Replacements in an antibody Fv against phage tail assembly chaperone G

The target is phage tail assembly chaperone G from Lactobacillaceae, possibly one domain of it: MTKRIELKLKDKNGKTKTYVQTTITARKRLEFLDFDTAARKATYNMKQFYEEEVRLVANLFANKGVTEDMIWDGMNALTMDDELQVIINAVTGADSPNWNPVDPSVLETLETVSTD
The starting antibody Fv, with VH and VL each numbered sequentially from its first residue: VH: QVQLQESGPGLVKPSETLSLTCTVSGGSALSPGRDWGWIRQPPGKGLEWIGSISFVGLTTYNPSLKSRVTISVDTSKNQFSLKMNSMTAADTAVYYCARLRLPFKNTDSDLGESFRTYWGQGTLVTVSS VL: QSALTQPPSVSGAPGQRVAISCTGSSAYLGDGNYVHWYQQLPRTAPKLLIYGTSKRPSGVPDRFSGSQSGTSASLVITGLQPEDEADYFCQSSDFDTFVIVFGTGTKVTVL

Co-folded model of the target and the binder:
Amino acid sequence: MTKRIELKLKDKNGKTKTYVQTTITARKRLEFLDFDTAARKATYNMKQFYEEEVRLVANLFANKGVTEDMIWDGMNALTMDDELQVIINAVTGADSPNWNPVDPSVLETLETVSTD
Amino acid sequence: QVQLQESGPGLVKPSETLSLTCTVSGGSALSPGRDWGWIRQPPGKGLEWIGSISFVGLTTYNPSLKSRVTISVDTSKNQFSLKMNSMTAADTAVYYCARLRLPFKNTDSDLGESFRTYWGQGTLVTVSS
Amino acid sequence: QSALTQPPSVSGAPGQRVAISCTGSSAYLGDGNYVHWYQQLPRTAPKLLIYGTSKRPSGVPDRFSGSQSGTSASLVITGLQPEDEADYFCQSSDFDTFVIVFGTGTKVTVL
């Protein structure tokens, strides 16, 4: 099943452009899982948390020319949390009605094996 | 204003599966910087955390319950759910859903309403033959 | 068994000071762990009273304060009032496993 992830940003002229990603590597998904782990260890203050979130989302669309500044400037601050969360849920699989999340310890095991 | 409401059966037979749903209103389920959890309280006893689902959709479970618990989310309905298999009389409790906050560094931690903790009203689940 | 232990009860007269301890292993009460405290009035859901070890949410009176030293956290109520009669729970999490634990609970009685 092809997973489609959309990011909608207003350009400097106020026109909305939709960026589409259909290929998410396992590495990119692991980066979001690492983000969750780091947040739970009190790694970030609130500003740093949002900066890391925006960096990770921009990286999902880097091959489409999306930068962090395009997100900061092109999203409505009043809806940004919800819009970014839709994207994050799609990357991690949390938006599937029958999805059962993978235990973080299993993902650590997979990462260890892949580096050998 | 975020509100959480538990729904599901109040009576479950021994050995059967409990299914509860938490409906979130006034905000999105799995919002960044938050955890969404299930906690239970047997009558007259303390609070026991069952499990949580993180803002990236990963679950963690109480090790004593892990073998029979599943937490899931349906973002299209703004809901997260609990399934608990093999219910016994010892599982009789008030079941709460809750939004819990992440631990942010250096106590810029008055984050306003976006990261405020919320609990549902609780629903009594009785396991009876 | 709970990994966080609290005294089962404490009591005080109106206007007095009471303290509730929360003790456990360094996995839950070490450097960098945050402790939250909840107040539970009879037949109601728990309410967040203290977060991040020592911070009060808006609307919580300043007679409630929290602190942590070593593997022990403490909730202090000064100027005890009849409406403070409730159950109180501490809560923390393990930074390695992310398991969340609640303390055993303390009933505060106002004499």
Every structure and every effect described here is computed, with mutants judged at the predicted binding interface; nothing has been measured.

1. What happens when VH takes G33I + F55H + L58R? In the template, G33 only brushes the target's F49. F55 packs against F35, D36 and F49, and its backbone hydrogen-bonds to Q85, while L58 rests on V102. The mutant is far inferior by the score, and the template stays. The prediction settles on no reliable placement, so there are no new contacts to read. Histidine is more polar than phenylalanine and arginine is charged, which may suit apolar neighbors poorly, but the three replacements cannot be separated.

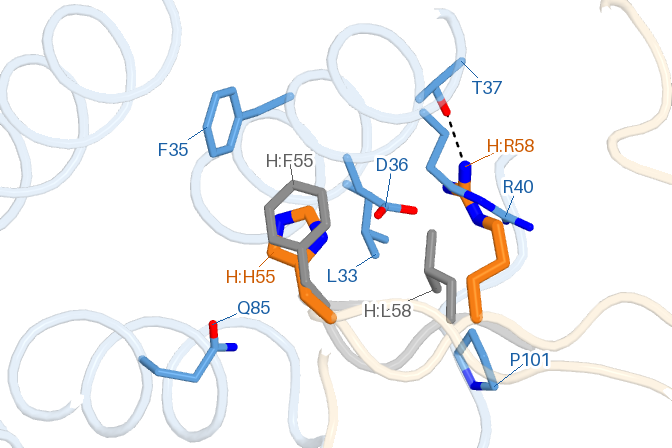
Close-up of VH F55H and L58R, old side chains gray and new ones orange, near the target's F35, D36 and P101 in blue. Dashes in these pictures mark polar contacts in a single prediction; the text counts only contacts that most of the models share.

2. Can a leucine give up a single carbon? The replacement is VH L102V, alone, where L102 lightly touches the target's A39, R40 and F49. The prediction puts this mutant far behind, and the template is kept. Again no trustworthy pose emerges. The likely reason is size: valine is shorter and may not fill the same space, though the lightness of the original contacts hardly accounts for so large a drop.

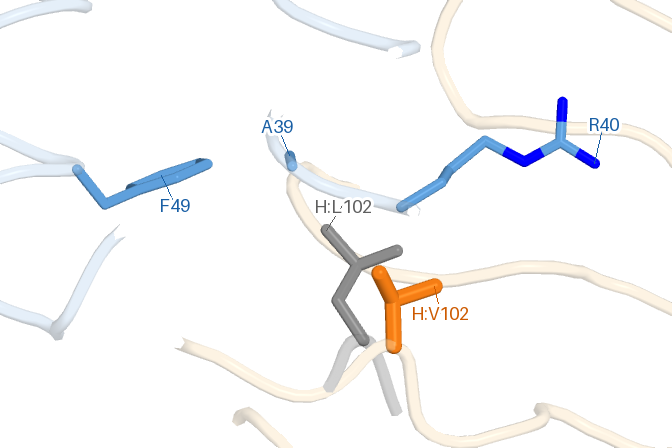
Close-up of VH L102V beside the target's A39, R40 and F49.

3. How does the interface respond to VH S54R + V56I with VL F98L? S54 hydrogen-bonds to the target's D36, V56 packs on L33, D36 and T92, and VL F98 covers T37, R40 and K41. This mutant is predicted to be strongly deleterious and is set aside. With no dependable pose, the contacts cannot say which replacement matters. One possibility is the loss of the aromatic ring at VL 98, which sits beside two cationic residues.

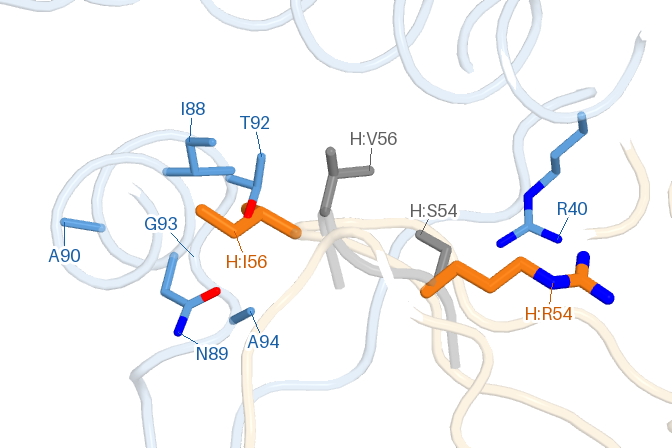
Close-up of VH S54R and V56I, laid onto the template's pose, near the target's R40, I88 and T92.

4. What of D35N + V56P + N106F, all in VH? D35 forms a salt bridge with the target's R40, V56 packs on L33, D36 and T92, and N106 has no lasting contact. By the score the mutant is far inferior, so the template is unchanged. No reliable pose is found. Asparagine cannot keep the salt bridge and proline restricts the backbone; either might contribute, and nothing here isolates them.

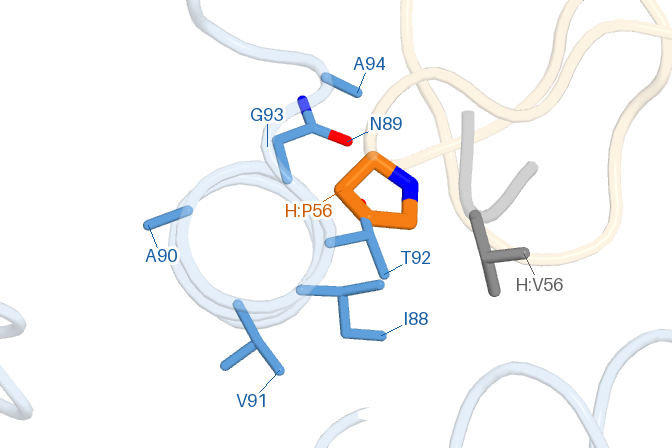
Close-up of VH V56P, laid onto the template's pose, near the target's I88, V91 and T92.

5. Does the residue at VH 55 need its ring? F55L tests this alone, at a position that packs on the target's F35, D36 and F49 and also hydrogen-bonds to Q85 through its backbone. The mutant comes out far behind in the prediction, and the template holds. No confident placement is recovered. Leucine is apolar but not aromatic, so the flat ring facing F35 and F49 is probably what is missed.

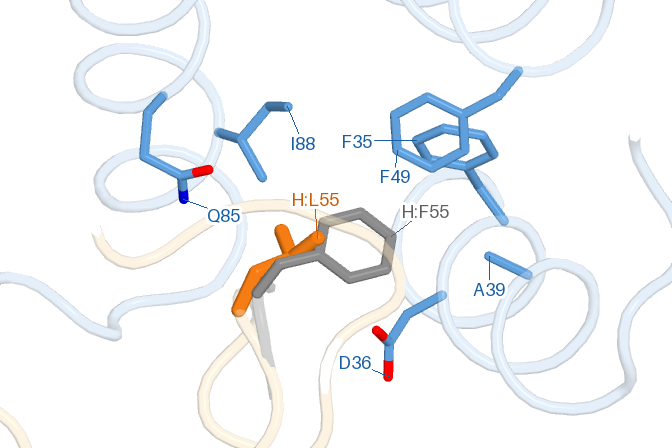
Close-up of VH F55L among the target's F35, D36, F49 and Q85.

6. What if the acid at VH 35 becomes apolar? In D35L, the residue replaced is the one that makes the salt bridge with the target's R40. The mutant is superior by the score, and L35 is carried into the template. L35 merely grazes R40, while L58 now packs on D36 and L102 on F49. Perhaps burying a charge costs more than the salt bridge returns, but the direct contacts alone do not explain the gain.

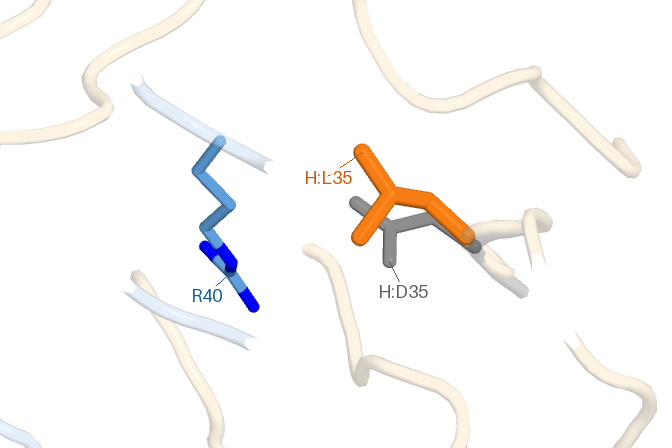
Close-up of VH D35L beside the target's R40.

7. Could an acid serve better than a ring next to two cationic residues? The replacement is VL F98D, at the position that packs on the target's T37, R40 and K41. It is predicted to be severely deleterious, and F98 stays. D98 does form salt bridges with R40 and K41, yet packing on T37 and K41 is gone, and VH L58 lets go of L107. The likely lesson is that charge pairing does not replace the broad apolar cover of the ring.

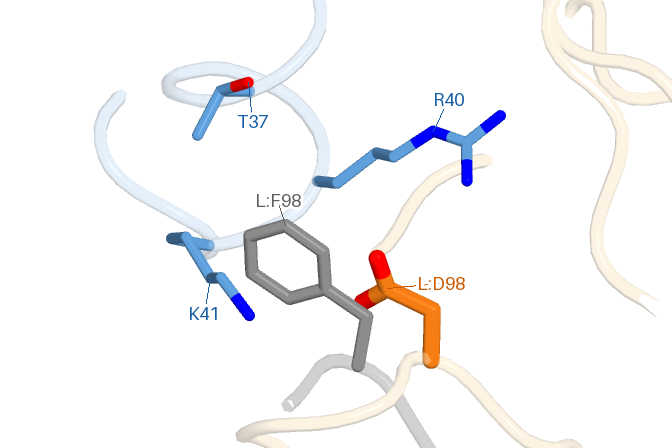
Close-up of VL F98D near the target's T37, R40 and K41.

8. What follows from VH L58S + S114I with VL F95L? L58 packs on the target's L33, D36, V102 and L107; S114 has no steady contact; VL F95 packs on K41 and A42, with a backbone hydrogen bond to K41. This mutant comes out ahead, and all three replacements join the template. S58 only skims D36, R40 and V102, I114 lightly meets Y50 and D81, and L95 still packs on K41 and A42. Fewer contacts at 58 do not explain the gain, and no single replacement can claim it.

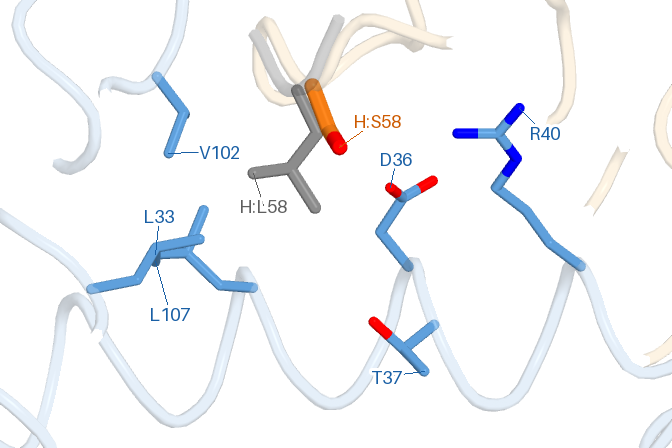
Close-up of VH L58S near the target's L33, D36, V102 and L107.

9. Can VH 57 accept proline? In G57P, the glycine replaced shares a backbone-to-backbone hydrogen bond with the target's V102. By the score the mutant is far inferior, and G57 remains. P57 packs on P101, but the whole pose shifts: S28 loses its hydrogen bond to D82 and P32 leaves F49. Proline has no backbone hydrogen to donate and is rigid, which probably disturbs this stretch.

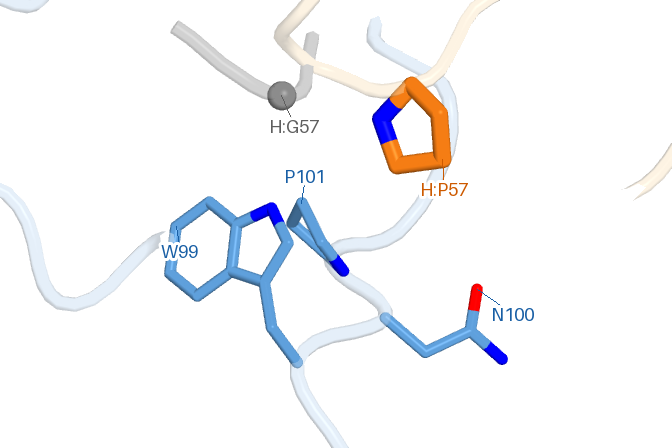
Close-up of VH G57P near the target's W99, N100 and P101.

10. Does F55L behave the same way in the updated template? Here F55 packs on the target's F35, D36, F49 and I88, with its backbone still bonded to Q85. The mutant is predicted to be deleterious, plainly though less drastically than before, and F55 stays. L55 keeps F49, I88 and the bond to Q85 but loses F35 and D36. The smaller, non-aromatic side chain likely covers less of the helix surface.

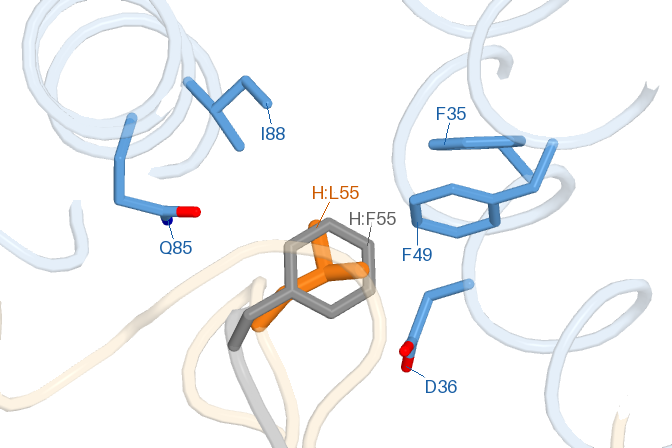
Close-up of VH F55L among the target's F35, D36, F49 and I88.

11. What do VH T59R and VL T53S do together? T59 packs on the target's P101, and VL T53 has no steady contact. The pair comes out ahead in the prediction, and both replacements enter the template. R59 lightly touches A94 and W99, S53 still touches nothing, and nearby L30 now packs on A94 while T75 hydrogen-bonds to D95. The longer, charged side chain may favor this arrangement, although the two replacements are not separated.

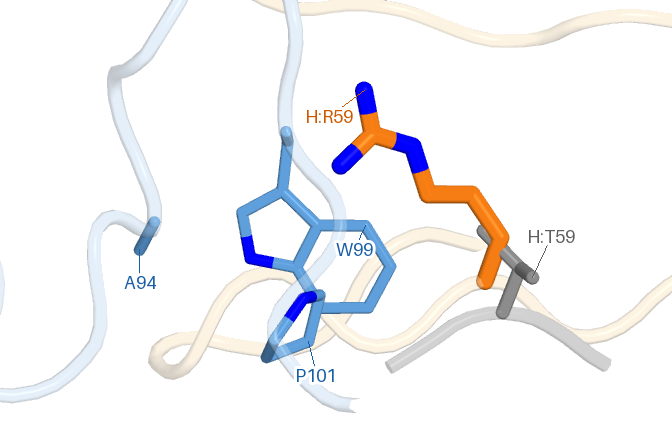
Close-up of VH T59R near the target's A94, W99 and P101.

12. What if threonine returns at VH 59 while an acid enters the third loop? The mutant is R59T + P103E, where R59 grazes the target's A94 and W99 and P103 packs on R40 and A42. It is inferior by the score, so R59 and P103 stay. T59 regains P101 and a backbone bond to V102, but L30 loses A94 and T75 loses D95. E103 only skims A39, A42 and Y44; its charge may sit poorly there, though the blame cannot be divided.

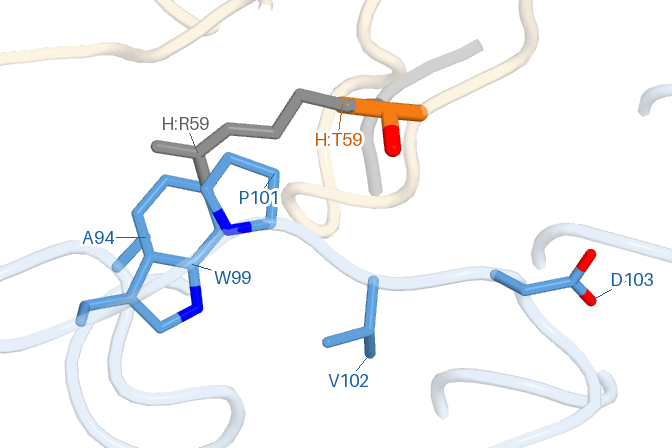
Close-up of VH R59T near the target's A94, W99, P101 and V102.

13. How are VH G57V + T60Q and VL L95D received? G57 barely meets the target's A94 and W99, T60 hydrogen-bonds to R40, and L95 packs on K41 and A42, its backbone bonded to K41. The mutant falls far behind, and the template is unchanged. No reliable pose is available to explain it. Valine adds bulk where glycine has none, a plausible but unisolated cause.

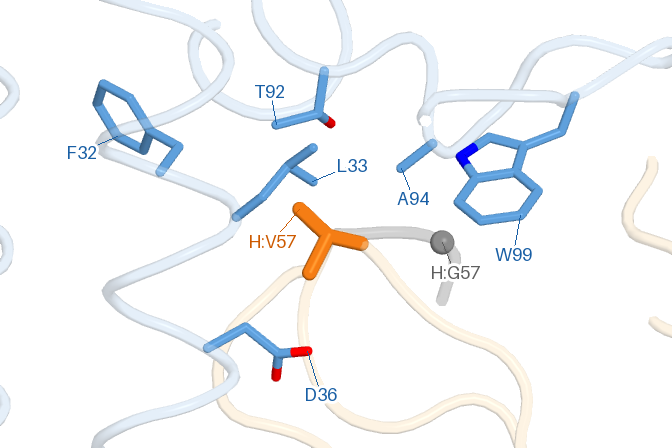
Close-up of VH G57V, laid onto the template's pose, near the target's T92, A94 and W99.

14. Do gentler swaps fare differently? Consider VH R34K + G57S with VL L95H. R34 forms a salt bridge with the target's D81, G57 lightly touches A94 and W99, and L95 packs on K41 and A42. The mutant is predicted to be strongly deleterious and is dropped. K34 makes no steady contact despite keeping its positive charge, S57 only brushes T92, G93 and A94, and H95 loses A42. The pose shifts too, and the lost salt bridge is one likely factor among several.

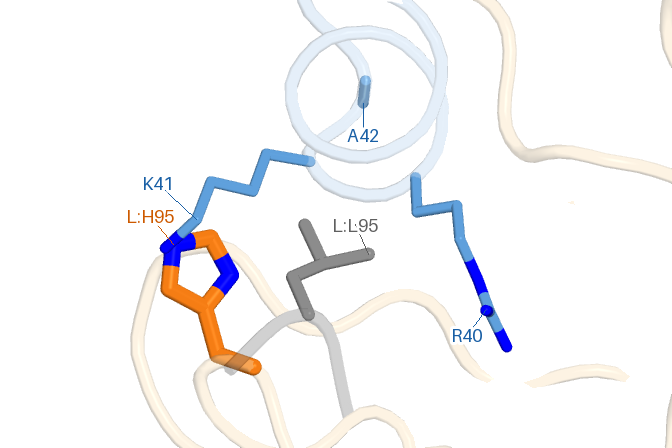
Close-up of VL L95H near the target's K41 and A42.

15. What if VH 58 and 59 both revert, as S58L + R59T? S58 packs on the target's W99, and R59 lightly touches A94 and W99. By the score this mutant is far inferior, and the template keeps S58 and R59. L58 packs on L33 and gains a backbone hydrogen bond to R40, but T59 has no steady contact, and the contacts of L30 with A94 and T75 with D95 vanish. Losing that neighboring patch may outweigh the new packing.

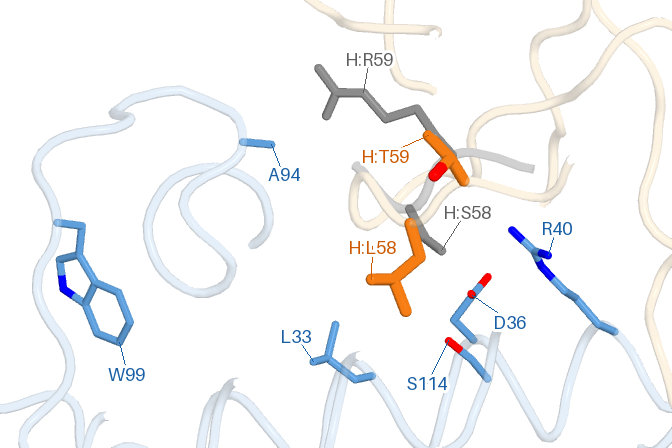
Close-up of VH S58L and R59T near the target's L33, R40, A94 and W99.

16. Can VH F55M + L102Y + G112M hold the surface? F55 packs on the target's F35, D36, F49 and I88, L102 on R40 and F49, and G112 just touches M46. The mutant is predicted to be neutral, about level with the template, which is retained. M55 keeps all but I88, and Y102 hydrogen-bonds to D36 while packing on A39 and R40. Long, apolar methionine may partly stand in for the ring, or Y102 may compensate.

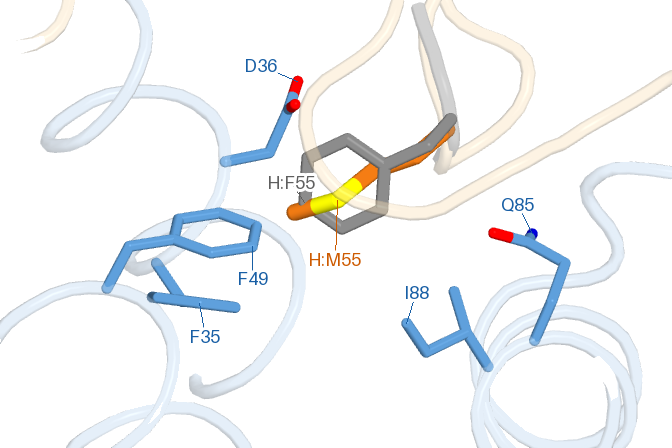
Close-up of VH F55M among the target's F35, D36, F49 and I88.

17. And R34Y + P103E, both in VH? R34 holds its salt bridge with the target's D81, and P103 packs on R40 and A42. This mutant comes out behind, and the template stands. Y34 has no steady contact and E103 only skims A39, A42 and Y44; L30 also loses A94. An uncharged tyrosine cannot pair with D81, which probably hurts, but the share due to E103 is unknown.

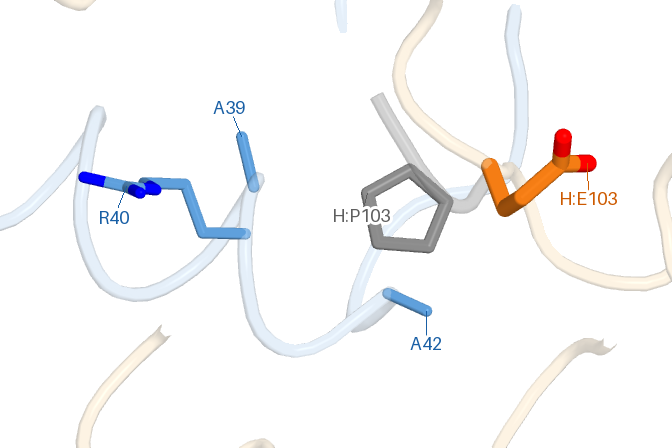
Close-up of VH P103E near the target's A39, R40 and A42.

The best design is therefore the template after mutant 11, carrying VH D35L, L58S, T59R and S114I with VL T53S and F95L, and it is far superior to the start by the score: VH: QVQLQESGPGLVKPSETLSLTCTVSGGSALSPGRLWGWIRQPPGKGLEWIGSISFVGSRTYNPSLKSRVTISVDTSKNQFSLKMNSMTAADTAVYYCARLRLPFKNTDSDLGEIFRTYWGQGTLVTVSS VL: QSALTQPPSVSGAPGQRVAISCTGSSAYLGDGNYVHWYQQLPRTAPKLLIYGSSKRPSGVPDRFSGSQSGTSASLVITGLQPEDEADYFCQSSDLDTFVIVFGTGTKVTVL

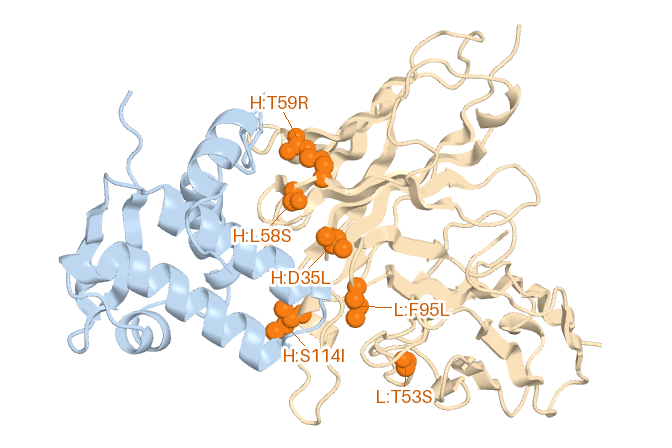
The whole final complex, target pale blue and binder pale orange, with the side chains that differ from the start as orange spheres.

So what does this target want from a binder? The predictions favor an apolar, preferably aromatic side chain at VH 55, against F35, F49 and I88: leucine loses there both times it is tried alone, while methionine is tolerated only in company. They favor phenylalanine at VL 98, over T37, R40 and K41, where aspartate fails alone despite its salt bridges. VH 102 seems to need more than valine, and leucine serves well. At VH 35, leucine is favored over the acid.

Other lessons are less certain because replacements came together. Arginine at VH 34 appears worth keeping for D81, since both mutants that lose that salt bridge fall behind. Serine at 58 and arginine at 59 accompany the gains, and reverting them accompanies losses. Leucine suits VL 95 beside K41 and A42, whereas mutants with aspartate or histidine there do poorly. Glycine at VH 57 is best left alone: proline fails by itself, and valine and serine fail in company. Glutamate at VH 103 is also best avoided, as both mutants carrying it lose ground. VH F104 and K105, which contact the stretch from T43 to F49, are never varied, so their importance is only suggested by their contacts.